Designing a nanobody against 4-carboxymuconolactone decarboxylase

How can one binder cover greasy side chains and also satisfy the acidic groups beside them, which are costly to strip of water? A helical site on 4-carboxymuconolactone decarboxylase from Actinomycetes poses this problem, with tryptophan, valine and alanines lying alongside histidine, glutamines and aspartates.

Target sequence: MNNPYADGMKIRREVLGDPHVDRAEAAKTPFTQPFQELITSYAWGSVWARPGLDRRSRSVAVLTAMLALGHWGEFAMHVRAARTNGLTDDEIAEVILQSAIYCGVPAANHGFAVAQQVLDDLDQQEQ

Starting nanobody: DVQLVESGGGSVQAGGSLRLSCAASGRTSSIITMAWFRQAPGKEREFVVAILPRDGITSYADSVKGRFTISVDNAKDTVYLQMNSLKPEDTAVYYCAAGGGGSRKEGAMDYWGLGTQVTVSS

The two are predicted to dock like this:
């Protein structure tokens, strides 16, 4: 039988990175555990795991949605994930530029600021 | 124009703590990023930490992760750097910087403070 939690944890680590997942797992409490298990099984094990759309395209969708909703912490996390999923800096810029048409210039302007900080951080780590 | 004024520097023994402040004044609405850089004698200025004050997104140099924490008081246009578990290697002049974009790179900063000395003795 499928094990969505185990599949989800593998994919979650591949997309978000082990240091991020380790911090999230260390922060779990009995109060938050059912939600964290649901997210790992549902988001990662049941949606991200599906073969019908590649991870690059899933990252584009997530970046656009987080920008549109103003979830800037999650947007920053998914800029990092988008690099892992094979988007270039230029492609990430194109996603934010495209989002300006439909989400508004102020949201896109801030998306560029957040993305730039994340990409600078990643460039420093890859040195 | 924007002016940045650092304070809170001083001398402390290794293992101690200091809290730096950077107050921004002038056209502070143009600031997108605020950051701390530091320069030890005979060394190049290096990145320490940055924050996007609007939403609190932060980026830390690896050498200070877990020991330093940046925060912001947007009502006062002031950022704070809490420095814990200080080491002699943290001895430097600490500069506040600000830029109109999201980059944490030194060359992207448009405004600089004069710096505040931090000395950590063995």
């Amino acid at each position: 039988m499928n094990n969505p939690y185990a599949d989800g944890m593998k994919i979650r680590r591949e997309v978000l990175g082990d240091p991020h997942v380790d911090r999230a797992e260390a922060a779990k409490t009995p109060f938050t555990q059912p939600f964290q298990e649901l997210i790992t099984s549902y988001a990662w094990g049941s949606v991200w795991a599906r073969p019908g759309l590649d991870r690059r395209s899933r990252s584009v969708a997530v970046l656009t949605a987080m920008l549109a909703l103003g979830h800037w912490g999650e947007f920053a996390m998914h800029v990092r994930a988008a690099r892992t999923n094979g988007l270039t800096d230029d492609e990430i810029a194109e996603v934010i530029l495209q989002s300006a048409i439909y989400c508004g210039v102020p949201a896109a302007n801030h998306g560029f600021a957040v993305a730039q900080q994340v990409l600078d951080d990643l460039d420093q780590q890859e040195q | 124009d924007v002016q940045l004024v650092e304070s809170g520097g001083g001398s402390v023994q290794a293992g101690g703590s200091l809290r730096l402040s950077c107050a921004a004044s002038g056209r502070t609405s143009s600031i997108i990023t605020m950051a701390w850089f530091r320069q030890a004698p005979g060394k190049e200025r290096e990145f320490v930490v940055a924050i996007l004050p609007r939403d609190g997104i932060t980026s830390y140099a690896d050498s200070v992760k877990g020991r330093f924490t940046i925060s912001v008081d947007n009502a006062k246009d002031t950022v704070y750097l809490q420095m814990n578990s200080l080491k002699p290697e943290d001895t430097a002049v600490y500069y506040c910087a600000a830029g109109g974009g999201g980059s944490r790179k030194e060359g992207a900063m448009d405004y600089w403070g004069l710096g505040t000395q931090v000395t950590v003795s063995s």

Every structure and effect on binding described here is computed, not measured. Numbering runs sequentially along each chain, without an antibody scheme. Each design is made from, and compared with, the best one so far, called the template.

At the start, the nanobody's CDR2 loop sets Leu52, Arg54, Asp55 and Ile57 against the target surface around Trp72, His110 and Val114, while its Ser59 hydrogen-bonds to target Asp121. CDR3 residues Gly102 to Lys105 meet the target's polar stretch from Gln117 to Gln124.

Problem: What happens on changing arginine 54 to leucine in CDR2 and glycine 102 to phenylalanine in CDR3?

Solution: The design scores below the template, which stays. Arg54 rests against target His110, and Gly102 shares a backbone-to-backbone hydrogen bond with target Gln117. The variant cannot be placed reliably, so its contacts are unknown and either replacement could be responsible.

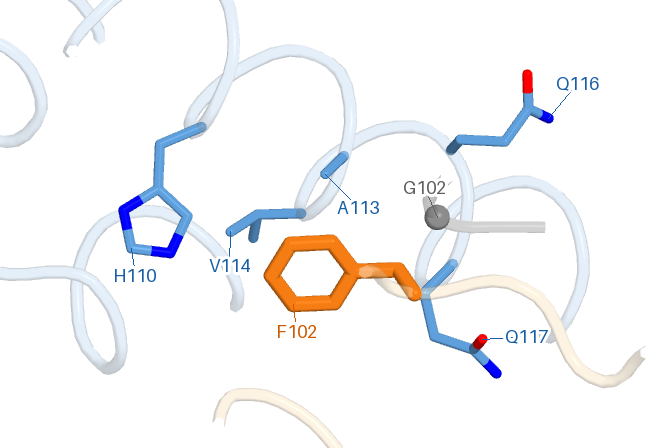
Glycine 102 to phenylalanine near target Ala113, Gln116 and Gln117, with the old residue gray, the new orange and the target's residues blue. Here and below, any dashes link polar atoms that lie close in one sampled model; the text follows the consensus of the predictions, so the two can differ.

Problem: How does CDR3 take serine 103 to alanine with arginine 104 to phenylalanine?

Solution: The pair is predicted to be deleterious and is dropped. In the template, Ser103 hydrogen-bonds to target Asp120 and Arg104 forms a salt bridge with target Asp121. Neither new side chain can make those bonds, but no dependable structure shows which loss matters.

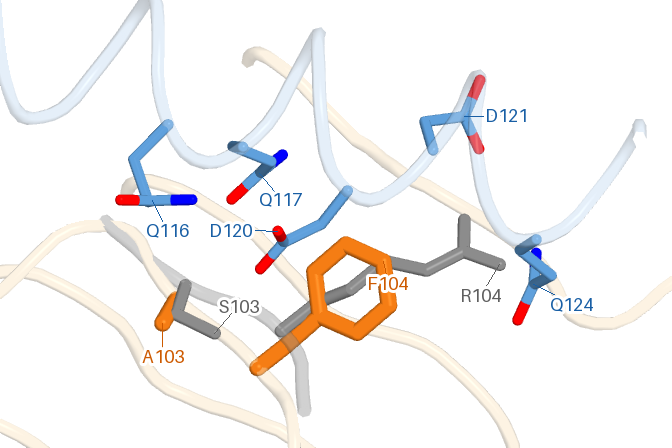
Serine 103 to alanine and arginine 104 to phenylalanine, with target Asp120, Asp121 and Gln124.

Problem: What does glycine 102 to valine do alone?

Solution: It scores below the template and is set aside. Gly102 brings the CDR3 backbone close to that of target Gln117. A branched side chain may crowd this approach or restrict the loop, although the variant's own position is uncertain.

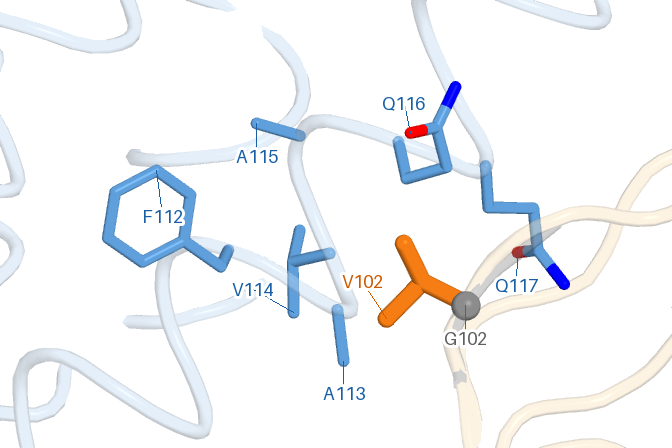
Glycine 102 to valine, overlaid on the template's pose beside target Ala113, Gln116 and Gln117.

Problem: What follows from isoleucine 57 to methionine and threonine 58 to leucine in CDR2?

Solution: The predicted effect is deleterious, so neither is kept. Ile57 lies against target Trp72, Ala76 and Val114, whereas Thr58 only grazes target Gln117. Flexible methionine might settle less readily on this nonpolar patch, but that is conjecture for a double change with no reliable placement.

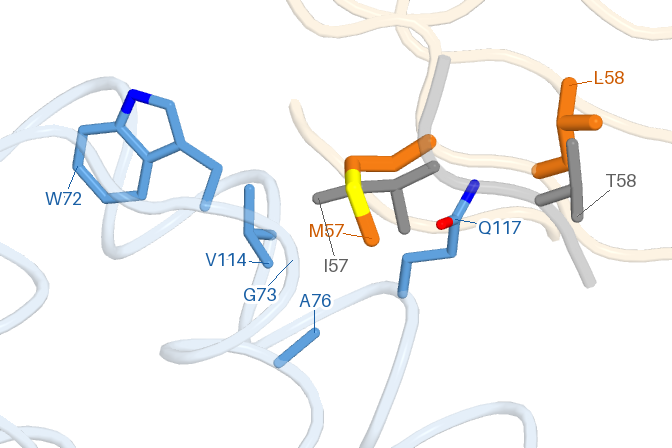
Isoleucine 57 to methionine and threonine 58 to leucine, with target Trp72, Ala76, Val114 and Gln117.

Problem: How does leucine 52 to threonine in CDR2 fare?

Solution: This design scores below the template and is discarded. Leu52 covers target Val114 and Gln117. Shorter, more polar threonine probably covers them less well, though its contacts cannot be established.

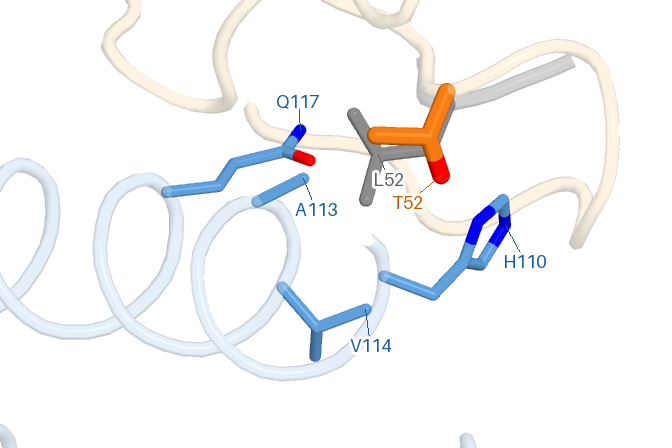
Leucine 52 to threonine, with target Ala113, Val114 and Gln117.

Problem: What is the effect of serine 103 to aspartate?

Solution: It is predicted to be deleterious, and serine stays. Ser103 hydrogen-bonds to target Asp120, so the replacement would bring two negative charges together. Repulsion is a plausible cause, with no trustworthy complex to confirm it.

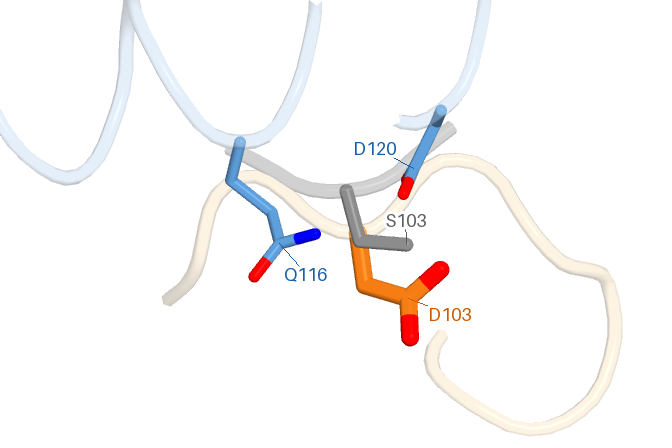
Serine 103 to aspartate, overlaid on the template's pose near target Gln116 and Asp120.

Problem: What about leucine 52 to glutamate together with arginine 104 to leucine?

Solution: The combination scores below the template and is not retained. It would put a charge where Leu52 meets the target's nonpolar Val114, and it removes the Arg104 salt bridge to target Asp121. The new arrangement is unresolved, and the two effects cannot be separated.

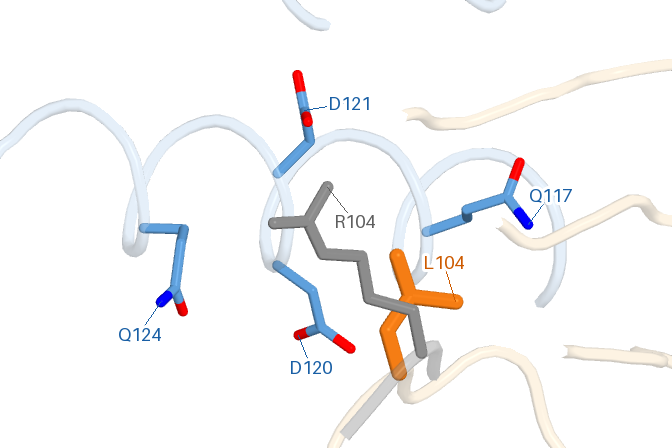
Arginine 104 to leucine, overlaid on the template's pose by target Asp120, Asp121 and Gln124.

Problem: How do arginine 54 to tyrosine and serine 103 to proline behave together?

Solution: They are predicted to be deleterious, leaving the template unchanged. Tyrosine replaces the side chain resting on target His110, while proline removes the hydroxyl available to target Asp120 and constrains the backbone. Either could matter, as the modelled placement is too doubtful to interpret.

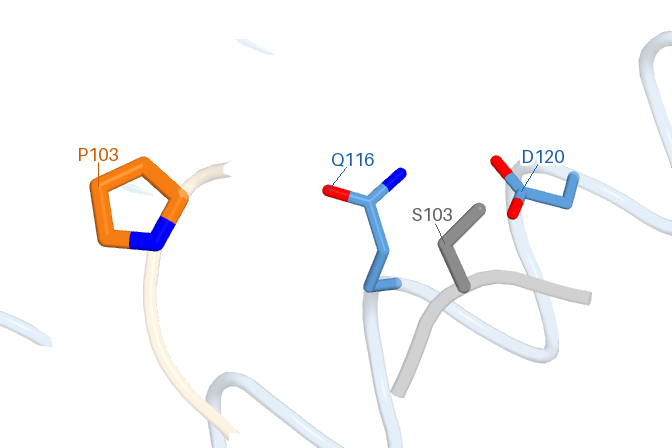
Serine 103 to proline, overlaid on the template's pose near target Gln116 and Asp120.

Problem: What does isoleucine 57 to threonine do?

Solution: It scores below the template and is dropped. Threonine keeps the branching of Ile57 but would offer less hydrocarbon to target Trp72, Ala76 and Val114. Poorer nonpolar contact is a reasonable inference, although the variant has no well-defined position.

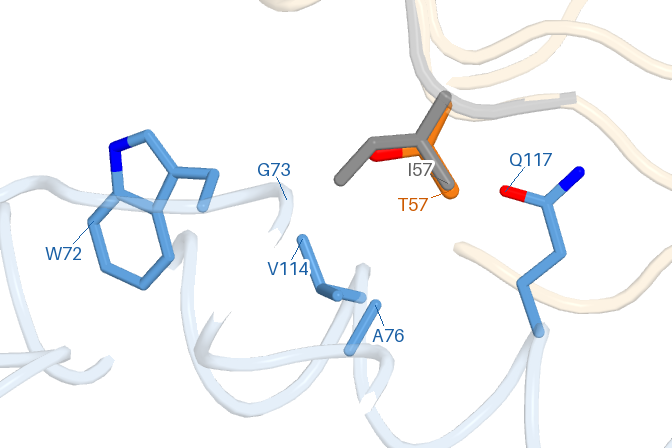
Isoleucine 57 to threonine, with target Trp72, Ala76 and Val114.

Problem: What happens with arginine 104 to isoleucine?

Solution: The design scores far above the template and takes its place. Ile104 keeps arginine's backbone hydrogen bond and packing with target Asp120, but gives up the salt bridge to Asp121 and the packing against Asp121 and Gln124. Elsewhere, the backbone of binder Ile57 gains a hydrogen bond to target Gln117.

The salt bridge is evidently dispensable in the model. A compact side chain may let the loops seat better, but the contacts do not fully explain so large a gain. Phenylalanine and leucine appear here only alongside other replacements, so their own effects remain unknown.

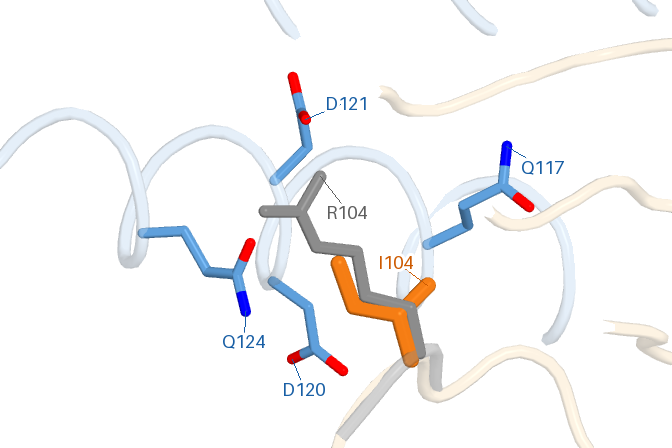
Arginine 104 to isoleucine, with target Gln117, Asp120, Asp121 and Gln124.

Problem: How does CDR2 take arginine 54 to serine with threonine 58 to tyrosine?

Solution: The pair scores below the new template and is left out. Ser54 only brushes target His110, where arginine packs, and Tyr58 remains as marginal to target Gln117 as threonine. Binder Leu52 gains contact with target Ala113, but reduced cover of His110 may outweigh that.

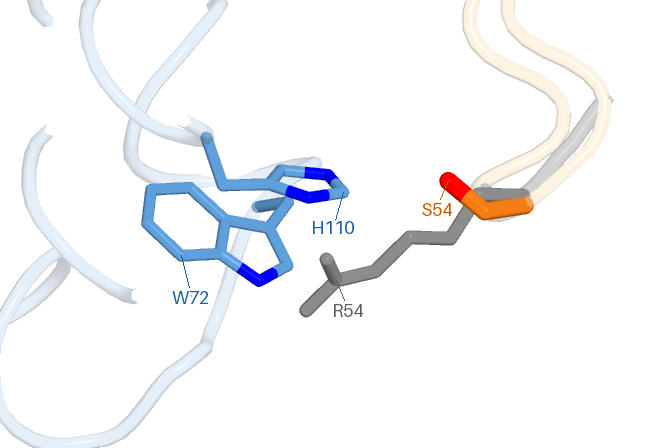
Arginine 54 to serine, with target Trp72 and His110.

Problem: What comes of aspartate 55 to arginine in CDR2?

Solution: It is predicted to be strongly deleterious and is discarded. Asp55 lies against target Trp72 and His110 and hydrogen-bonds to the histidine. The variant has no reliable placement, but a long, positive hydrogen-bond donor probably suits this spot less than a carboxylate acceptor does.

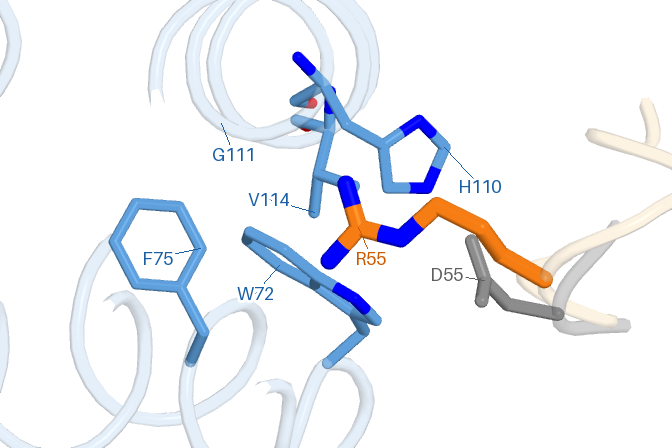
Aspartate 55 to arginine, overlaid on the template's pose near target Trp72, His110 and Val114.

Problem: What about aspartate 55 to glutamate together with isoleucine 104 to tyrosine?

Solution: The pair is predicted to be beneficial, and both enter the template. Glu55 preserves aspartate's contacts and, being one carbon longer, also reaches target Val114. Tyr104 keeps isoleucine's contacts and adds packing against target Gln117 and Asp121, with hydrogen bonds to the Asp121 side chain and the backbones of Asp120 and Asp121. A ring bearing a hydroxyl plausibly suits this polar surface.

Binder Leu52 now meets target Ala113, and the backbones of binder Gly102 and Lys105 gain hydrogen bonds to target Gln116 and Asp120, respectively. In exchange, binder Ile57 loses its packing with target Ala76 and Val114, as does binder Ser59 with target Asp121. Neither replacement can be credited alone.

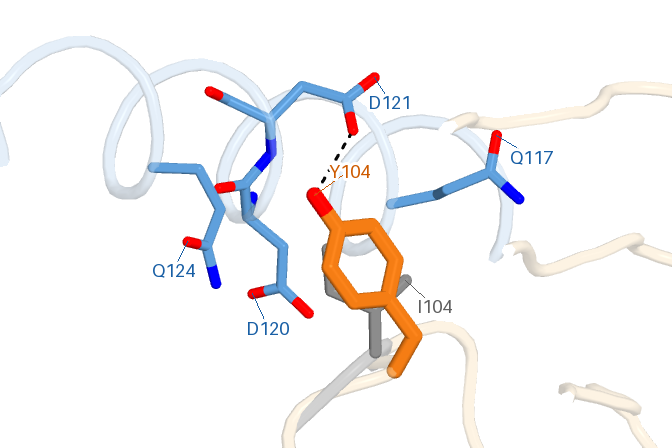
Isoleucine 104 to tyrosine, with target Gln117, Asp120, Asp121 and Gln124.

Problem: How do arginine 54 to histidine and serine 103 to asparagine fare?

Solution: The design scores far below the template, which stands. Both new residues are polar, yet their shapes may not reproduce the fit of Arg54 against target His110 or the bond from Ser103 to target Asp120. Without a dependable complex, the cause stays open.

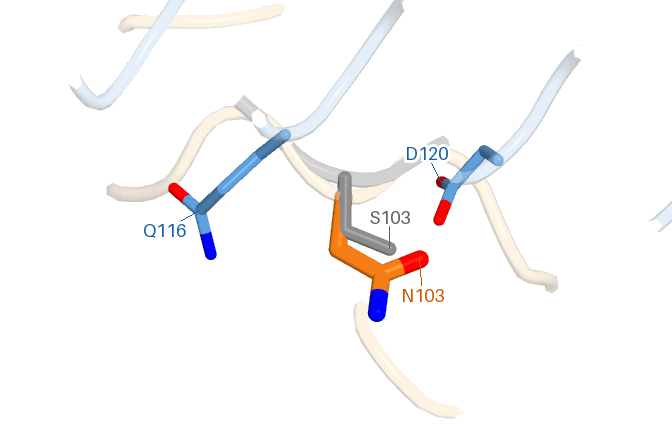
Serine 103 to asparagine, overlaid on the template's pose near target Gln116 and Asp120.

Problem: What follows from isoleucine 57 to leucine in CDR2 and glycine 101 to serine in CDR3?

Solution: This design scores above the template, and both replacements are kept. Leu57 retains the contact with target Trp72 and the backbone hydrogen bond to Gln117 while regaining Val114, perhaps because it branches farther out. Ser101, like glycine, only skims target Gln116.

Binder Lys105 gains a salt bridge to target Asp120, while binder Ser59 stops packing against target Gln117 and Tyr104 loses its bond to the target's Asp120 backbone. The renewed nonpolar contact may help, but so may an effect of serine on the loop.

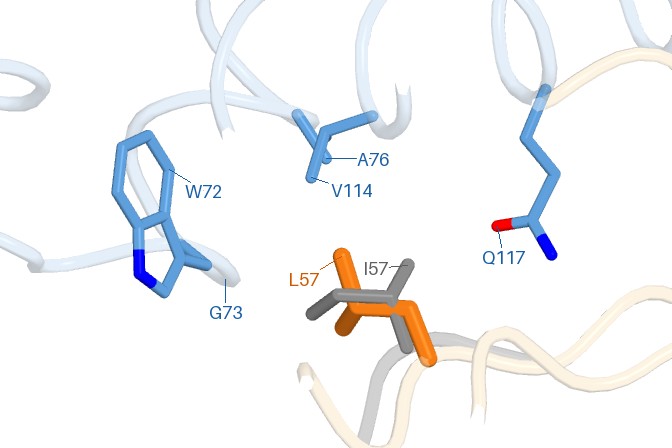
Isoleucine 57 to leucine, with target Trp72, Val114 and Gln117.

This last design is the best overall, scoring far above the start with a confidently predicted interface. It carries aspartate 55 to glutamate, isoleucine 57 to leucine, glycine 101 to serine and arginine 104 to tyrosine.

Final nanobody: DVQLVESGGGSVQAGGSLRLSCAASGRTSSIITMAWFRQAPGKEREFVVAILPREGLTSYADSVKGRFTISVDNAKDTVYLQMNSLKPEDTAVYYCAAGGSGSYKEGAMDYWGLGTQVTVSS

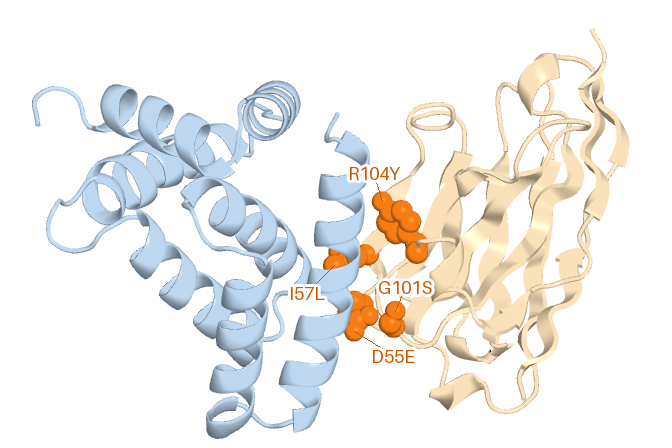
The whole final complex, with the target pale blue, the binder pale orange and side chains that differ from the start as orange spheres.

What does this target want from a binder? In CDR2, the predictions favor leucines at 52 and 57 over the target's Trp72, Ala113 and Val114, with arginine at 54 and an acidic side chain at 55 against target His110. In CDR3, they favor glycine at 102 for close backbone bonding, serine at 103 and lysine at 105 for the target's aspartates, and an uncharged residue at 104, either isoleucine or, alongside Glu55, tyrosine.

The predictions disfavor threonine at 52 or 57, arginine at 55, valine at 102 and aspartate at 103. Every design that replaces Arg54 also scores lower, though always with a second change, so that warning is less certain.